Designing a nanobody against FlaF

The target was the flagellar biosynthesis regulator FlaF from Devosia: MLLVKAAMGIQRVRDQWPVSFGELRVALTFNRKLWTVFMGSSVRDDNTLPAAVRQNVANLGIFILNETREILLEPTAPAKLDVLININRQLAAGLRGS

The starting nanobody, numbered sequentially along its chain, was: QVQLQESGGGLVQAGGSLRLSCAASEHTSSIAFMGWFRQAPGKEREFVAAIYWSSGSTYYADSVKGRFTISRDNAKRTQYLQMSSLKPEDTAVYYCAAIENILRFQGADGYDYWGQGTQVTVSS

This is the structural model for those sequences.
């Protein structure tokens, strides 16, 4: 599942810190592109998720994009990656349980 | 059951500082975030700051960045909000809060546990 794949990529960077900026950017960019797709999908009528869940996904997407921007502007704290990893893993788990 | 107890509110002059504390009654292993919300009269409760409990990473509303610092002491199960450069618009009841569901941490309606609130009044 792409959410888990993105989380694993970020987890690898987290575990191997410090890493090059390029390695960090690649992992975060994959996740950012994935969440951009989720945000676009959350407004479609043929989406089977409830409206409240779709709004929550859109709000999480905004957080992910903003946090990714902040991390890339000042890449000094690998602990900030943990929340991104766990959001992806928990969302993936919730989608499988439905 | 997690019970939260705030302390440290009061009256302060503009430009001054206060430190709020929030103690949890028991272990916090199921908690994703602890944080602070505030509510001014006639307004909705708004997010101020949060700390991701497992890693200690901190997140702030734009209105308080650079002035407020959230921190924690794991051994005491306590979080702190250091407020500096206070402005009259910071006047509000400040609530300590905790949430188990990481996916809803940005909205007040997602938080599972709340303290009773502590008044902060900033005089001009």
């Amino acid at each position: 599942m792409l959410l888990v794949k993105a989380a694993m990529g970020i987890q690898r960077v987290r575990d191997q810190w410090p890493v090059s900026f390029g390695e960090l950017r690649v992992a975060l960019t994959f996740n950012r592109k994935l969440w951009t797709v989720f945000m676009g999908s959350s407004v479609r009528d043929d989406n089977t998720l409830p409206a409240a869940v779709r709004q929550n996904v859109a709000n999480l997407g905004i957080f992910i994009l903003n946090e990714t921007r902040e991390i890339l502007l000042e890449p000094t704290a690998p602990a900030k990656l943990d929340v991104l990893i766990n959001i992806n893993r928990q969302l993936a788990a919730g989608l499988r349980g439905s | 059951q997690v019970q939260l107890q705030e302390s440290g509110g009061g009256l302060v002059q503009a430009g001054g500082s206060l430190r709020l504390s929030c103690a949890a009654s028991e272990h916090t292993s199921s908690i994703a975030f602890m944080g602070w919300f505030r509510q001014a009269p006639g307004k909705e409760r708004e997010f101020v700051a949060a700390i991701y409990w497992s890693s200690g990473s901190t997140y702030y509303a734009d209105s308080v960045k650079g002035r407020f610092t959230i921190s924690r002491d794991n051994a005491k199960r306590t979080q702190y909000l250091q407020m500096s450069s206070l402005k009259p618009e910071d006047t509000a009841v400040y609530y300590c809060a905790a949430i188990e569901n990481i996916l809803r941490f940005q909205g007040a309606d997602g938080y599972d546990y709340w303290g009773q609130g502590t008044q902060v009044t900033v005089s001009s």

The site lay on FlaF's helices, where hydrophobic Leu60, Phe63, Val83, Ile87 and Leu91 sat among polar neighbors. The nanobody met it with Phe33 from CDR1, Tyr52, Ser55, Ser57 and Tyr59 from CDR2, and Ile102, Leu103 and Phe105 from CDR3. All the structures and binding effects here were computed, not measured. Each trial was compared with the parent, meaning the best design up to that point.

Trial 1. We began in CDR3 with the swap L103Y. The binder's Leu103 lay against FlaF's Leu60, Ile87, Gln90 and Leu91, with its backbone hydrogen-bonded to Asn56. For the binder carrying L103Y, the predicted association was strongly disfavored relative to the parent. The variant could not be placed reliably, probably because this largely greasy spot had little room for an aromatic ring.

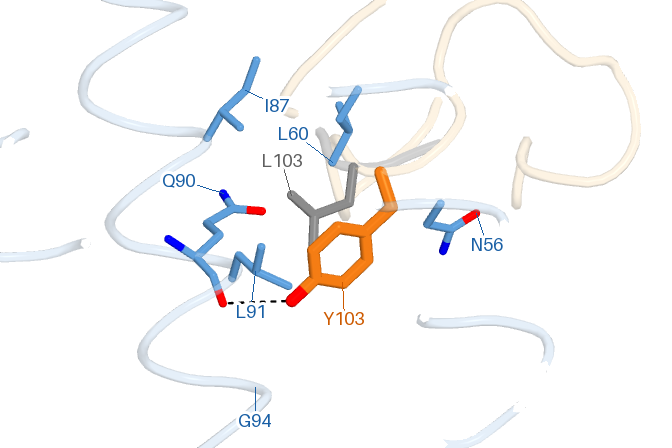
L103Y, with the old side chain gray, the new one orange, and target residues including Leu60, Ile87 and Leu91 blue. Here and below, any dashes link polar atoms that lie close in one sampled model; some don't hold up in repeat predictions, and the text doesn't count them.

Trial 2. Next came Y52K, in CDR2. Tyr52 rested on the target's Asp82 and Val83 and hydrogen-bonded to Asn86. The computed verdict was severely destabilizing for binding, and no trustworthy arrangement emerged. Lysine could in principle pair with Asp82, but a flexible chain was presumably a poor substitute for a flat ring with a well-placed hydroxyl.

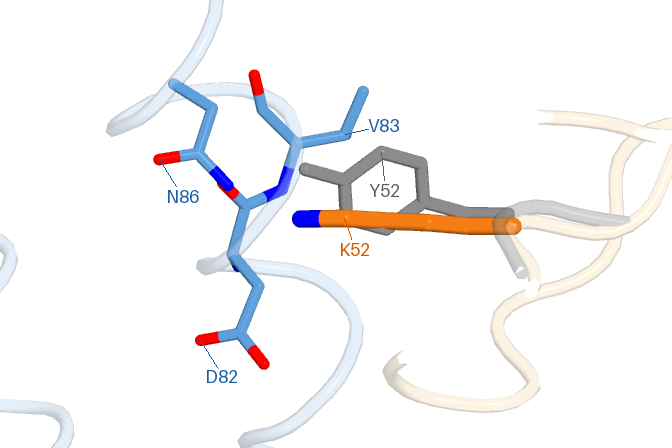
Y52K laid onto the earlier pose, beside target Asp82, Val83 and Asn86.

Trial 3. The swap F105E replaced a CDR3 ring that leaned on FlaF's Phe63. The calculation gave much weaker binding, with the complex left uncertain. Glutamate likely gave up the contact between rings while bringing a charge to a nonpolar surface.

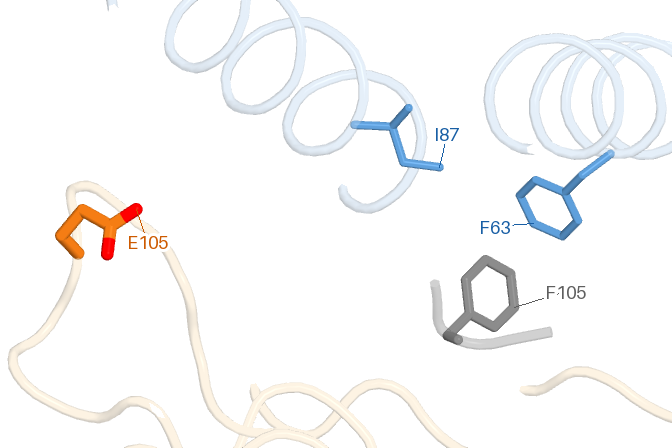
F105E laid onto the earlier pose, near target Phe63 and Ile87.

Trial 4. S30R changed a CDR1 serine that had no lasting contact with the target. With this swap, association was predicted to be favored over the parent, and the variant took its place. Arg30 made no steady contact either, so the interface did not explain the gain.

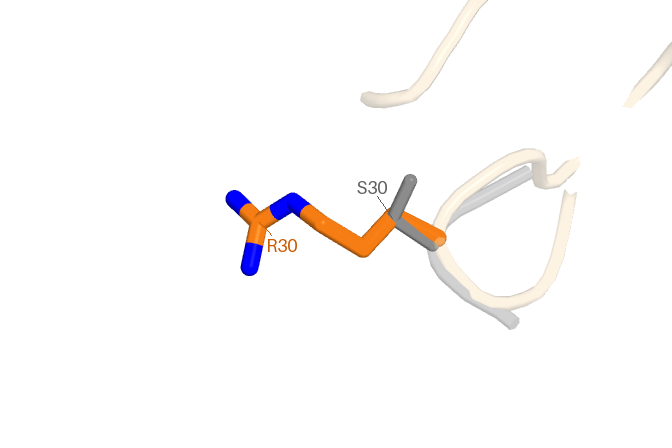
S30R, with no target residue near enough to draw.

Trial 5. F105Y added just a hydroxyl to the ring that met the target's Phe63. The modelled change was heavily destabilizing for binding, and the binder found no dependable position. Since glutamate had also fared badly, the likely lesson was that this spot tolerated polar groups poorly, even on an aromatic ring.

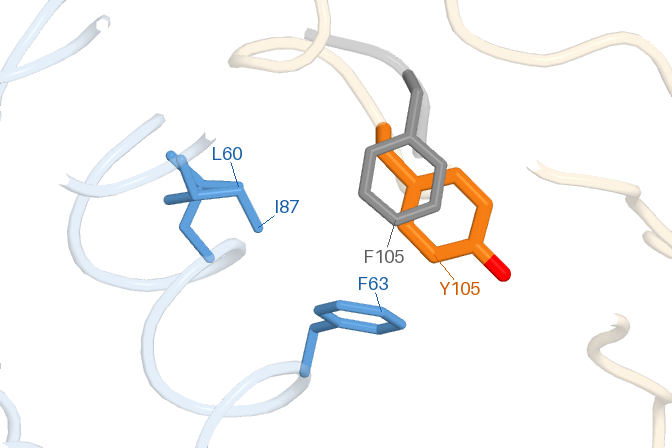
F105Y, near target Leu60, Phe63 and Ile87.

Trial 6. G107S altered a CDR3 glycine that had no regular partner on FlaF. Tighter binding was computed, and this became the parent, with Arg30 retained. Ser107 also lacked steady contacts. Serine allows the backbone less freedom than glycine and may have steadied the loop, though that was only a guess.

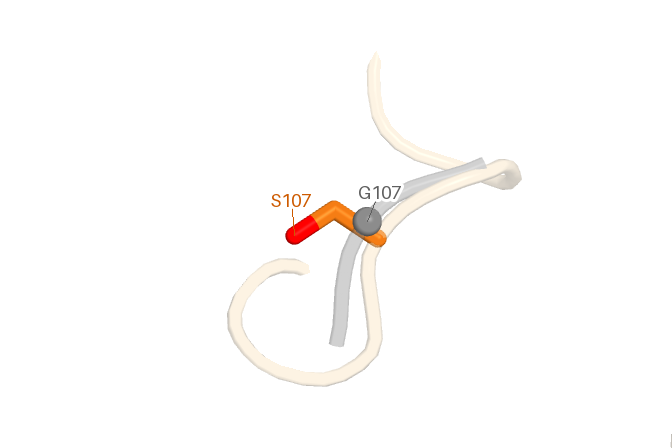
G107S, with no target residue close enough to show.

Trial 7. Next door we had Q106F. The binder's Gln106 hydrogen-bonded to the backbone of FlaF's Asn59. For this variant, the predicted association was less favorable than the parent's, so glutamine stayed. The new ring lay against Asn59 and Leu60, but in this setting that apparently did not repay the lost hydrogen bond.

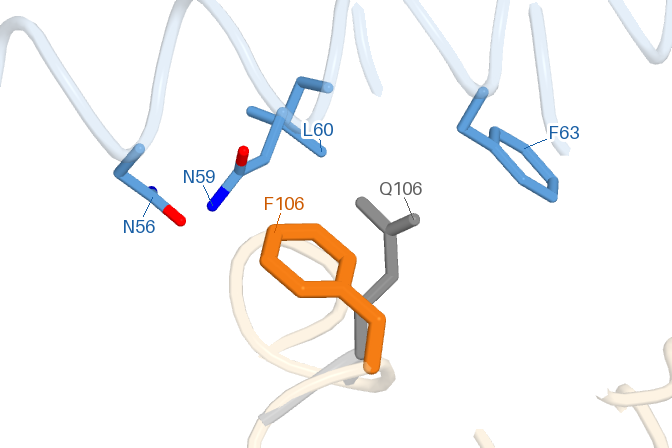
Q106F, among target Asn56, Asn59, Leu60 and Phe63.

Trial 8. Three CDR3 swaps came together: I102Y, L103F and F105L. Ile102 touched the target's Val83, Asn86, Ile87 and Gln90, Leu103 sat by Leu60, Ile87 and Leu91, and Phe105 met Phe63. The predicted effect on binding was sharply destabilizing, with no credible placement. No single swap could be blamed, but the result suggested that shape mattered here as well as hydrophobicity.

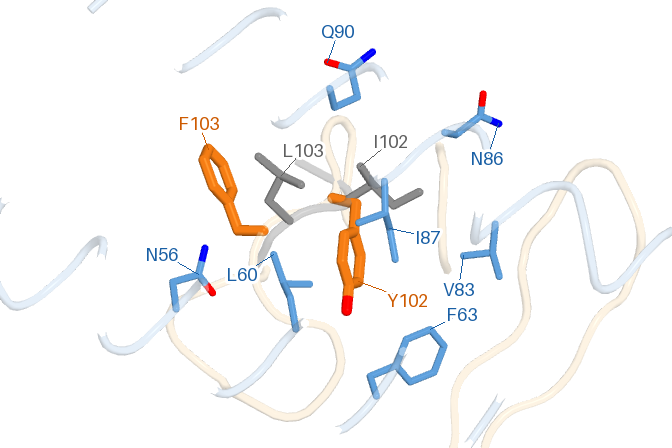
I102Y and L103F laid onto the earlier pose, near target residues including Leu60, Val83, Ile87 and Gln90.

Trial 9. Back in CDR2, S55G removed a side chain that, in the current parent, rested on FlaF's Ala79. Computed binding was far weaker, and the swap was set aside. Gly55 only grazed Ala79. Lost contact and a looser loop may have contributed, though so small a contact hardly explained so large a drop.

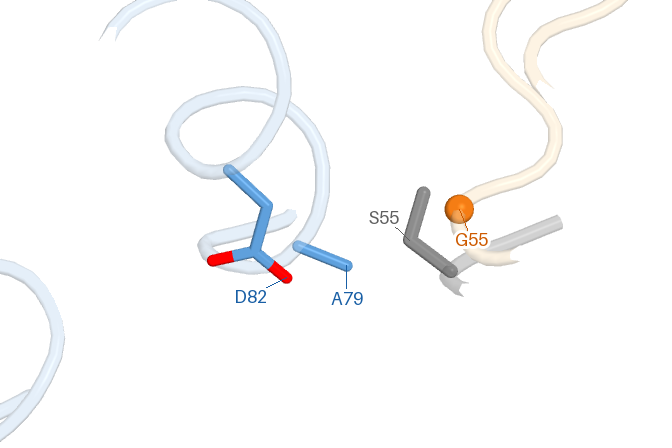
S55G, beside target Ala79 and Asp82.

Trial 10. This trial combined S55G, I99A and Q106F. Ser55 touched the target's Ala79, Ile99 in CDR3 had no steady contact, and Gln106 bonded to the backbone of Asn59. For the binder carrying all three, predicted association was favored over the parent, and all were carried forward. Phe106 now reached FlaF's Phe63 as well as Asn59 and Leu60, Gly55 brushed Ala79 and Lys80, and Ala99 still had no steady partner. The binder's Ser57 gained a hydrogen bond to Glu67 and contact with Val83, while Tyr59 lost Glu67 and Ile102 lost Val83. Two of these swaps had each hurt alone, so perhaps the combination let the loops settle differently. I99A was never tried by itself, and the credit belonged to the set.

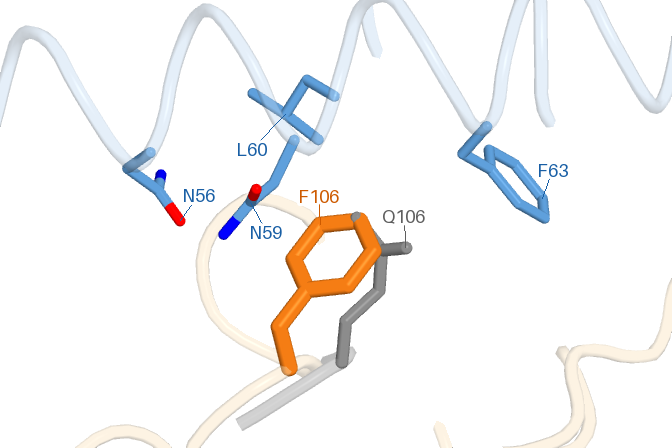
Q106F, with target Asn56, Asn59, Leu60 and Phe63.

Trial 11. S57L replaced the CDR2 serine that now hydrogen-bonded to FlaF's Glu67 and touched Val83. The computed verdict was strongly destabilizing for binding, and the binder's position became unclear. Leucine could not make that bond, and its bulk probably crowded a spot suited to a small hydroxyl.

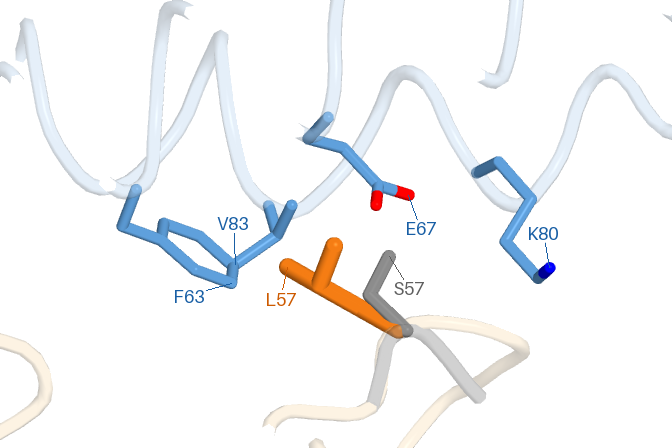
S57L laid onto the earlier pose, among target Phe63, Glu67, Lys80 and Val83.

Trial 12. I102T, L103V and F106L all trimmed CDR3. Ile102 lay on the target's Asn86, Ile87 and Gln90, Leu103 on Leu60, Ile87, Gln90 and Leu91, and Phe106 on Asn59, Leu60 and Phe63. Much weaker binding was computed, without a reliable complex. Together, the smaller side chains probably left the hydrophobic patch underfilled, though their separate shares were unknown.

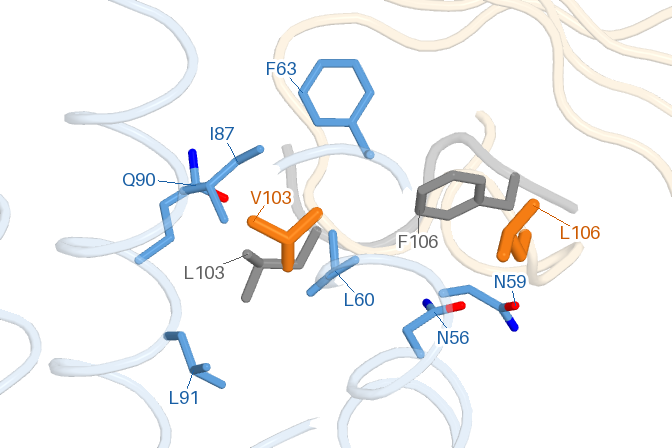
L103V and F106L, near target residues including Leu60, Phe63, Ile87 and Leu91.

Trial 13. Then came Y52Q, L103F and F106Y. Tyr52 met FlaF's Asp82, Val83 and Asn86, while Leu103 and Phe106 both touched Leu60 and its neighbors. Association for this variant was predicted to be far less favorable than for the parent, and no convincing fit appeared. The causes could not be separated, but losing the ring at 52 and adding one at 103 echoed earlier losses.

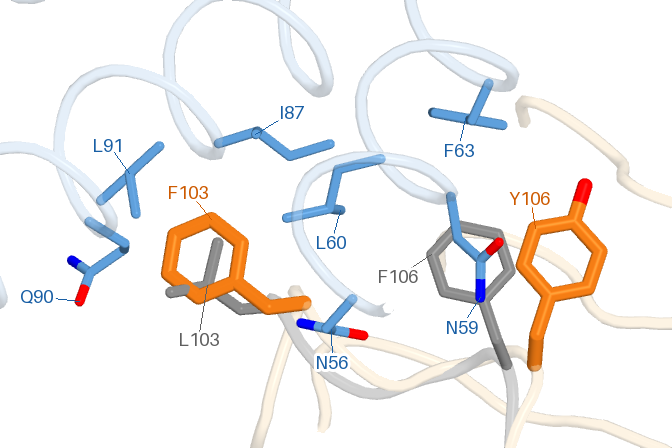
L103F and F106Y laid onto the earlier pose, near target residues including Asn59, Leu60, Phe63 and Ile87.

Trial 14. F106L was now tried alone, replacing the ring that spanned the target's Asn59, Leu60 and Phe63. In the model, it greatly destabilized binding. Leu106 kept only Asn59, which suggested that, in this parent, the ring's reach was needed to cover the hydrophobic pair.

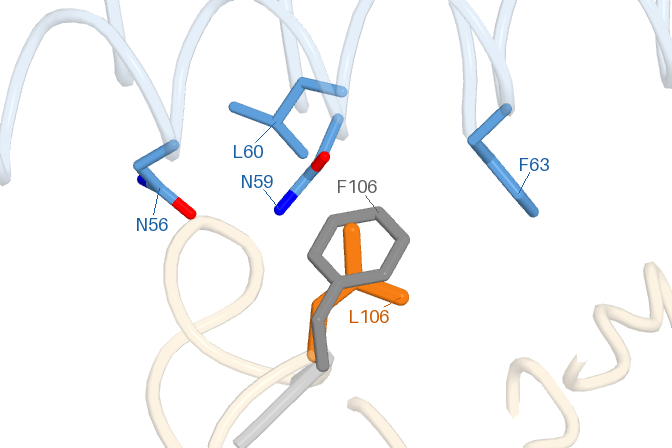
F106L, beside target Asn56, Asn59, Leu60 and Phe63.

Trial 15. G56Q added a side chain to a CDR2 glycine that just skimmed FlaF's Lys80. The calculation gave weaker binding, and glycine stayed. Gln56 made only glancing contact with Glu67, Ala77, Ala79 and Lys80, perhaps too little to offset losing glycine's freedom to bend the loop.

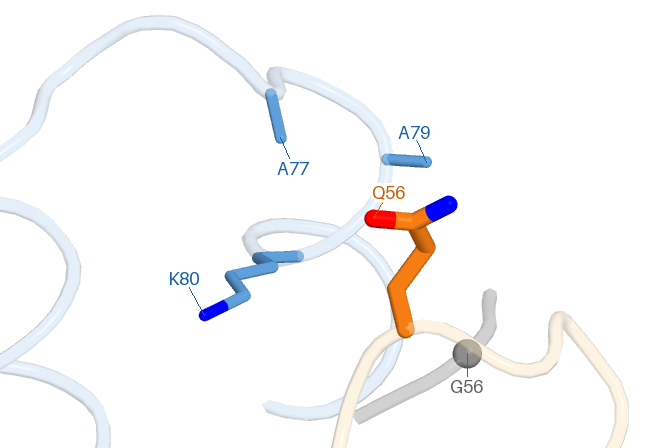
G56Q, near target Ala77, Ala79 and Lys80.

Trial 16. G56H, S57A and Y59F changed CDR2 together. Gly56 lightly touched the target's Lys80, Ser57 bonded to Glu67 and met Val83, and the binder's Tyr59 rested on Phe63. With these swaps, predicted association was heavily disfavored relative to the parent. The binder shifted, putting His56 on Val83, Ala57 on Phe63 and Phe59 on Asn59. Its Phe33 moved from Val83 to Leu60, and Tyr52 lost Asp82 and its hydrogen bond to Asn86, lying against Asn86 and Ile87 instead. The swaps seemed jointly to have cost CDR2 its polar anchors.

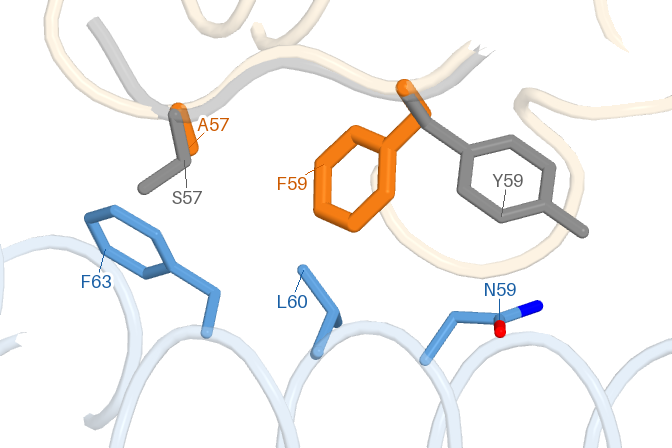
S57A and Y59F, with the old binder laid onto the new pose, near target Asn59, Leu60 and Phe63.

The best design overall came from trial 10 and carried S30R, S55G, I99A, Q106F and G107S. Its interface was modelled with confidence, and its predicted binding was far better than the start's.

Its sequence was: QVQLQESGGGLVQAGGSLRLSCAASEHTSRIAFMGWFRQAPGKEREFVAAIYWSGGSTYYADSVKGRFTISRDNAKRTQYLQMSSLKPEDTAVYYCAAAENILRFFSADGYDYWGQGTQVTVSS

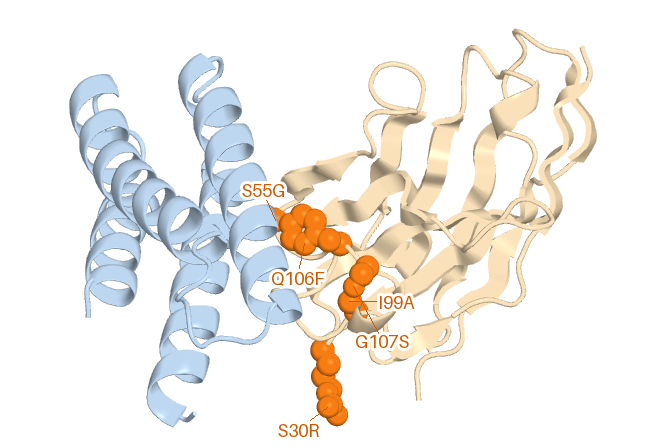
The final complex, with the target pale blue, the binder pale orange, and side chains differing from the start as orange spheres.

So what did FlaF want? The predictions favored closely fitted hydrophobic side chains in CDR3: Ile102 against the target's Asn86, Ile87 and Gln90, Leu103 against Leu60, Ile87 and Leu91 with its backbone bonded to Asn56, and Phe105 on Phe63. Phe106 extended that cover, but was favored over glutamine only alongside Gly55 and Ala99. In CDR2, they favored the ring and hydroxyl of Tyr52 at Asp82, Val83 and Asn86, glycine at 56, and small, polar Ser57 facing Glu67. The binder's Phe33 on Val83 and Tyr59 on Phe63 completed the interface, though neither was tested alone. Arg30 and Ser107 helped without steady contact. The predictions argued against rings at 103, polar groups at 105, a shorter side chain in place of Phe106, losing the ring at 52, and added bulk at 56 or 57.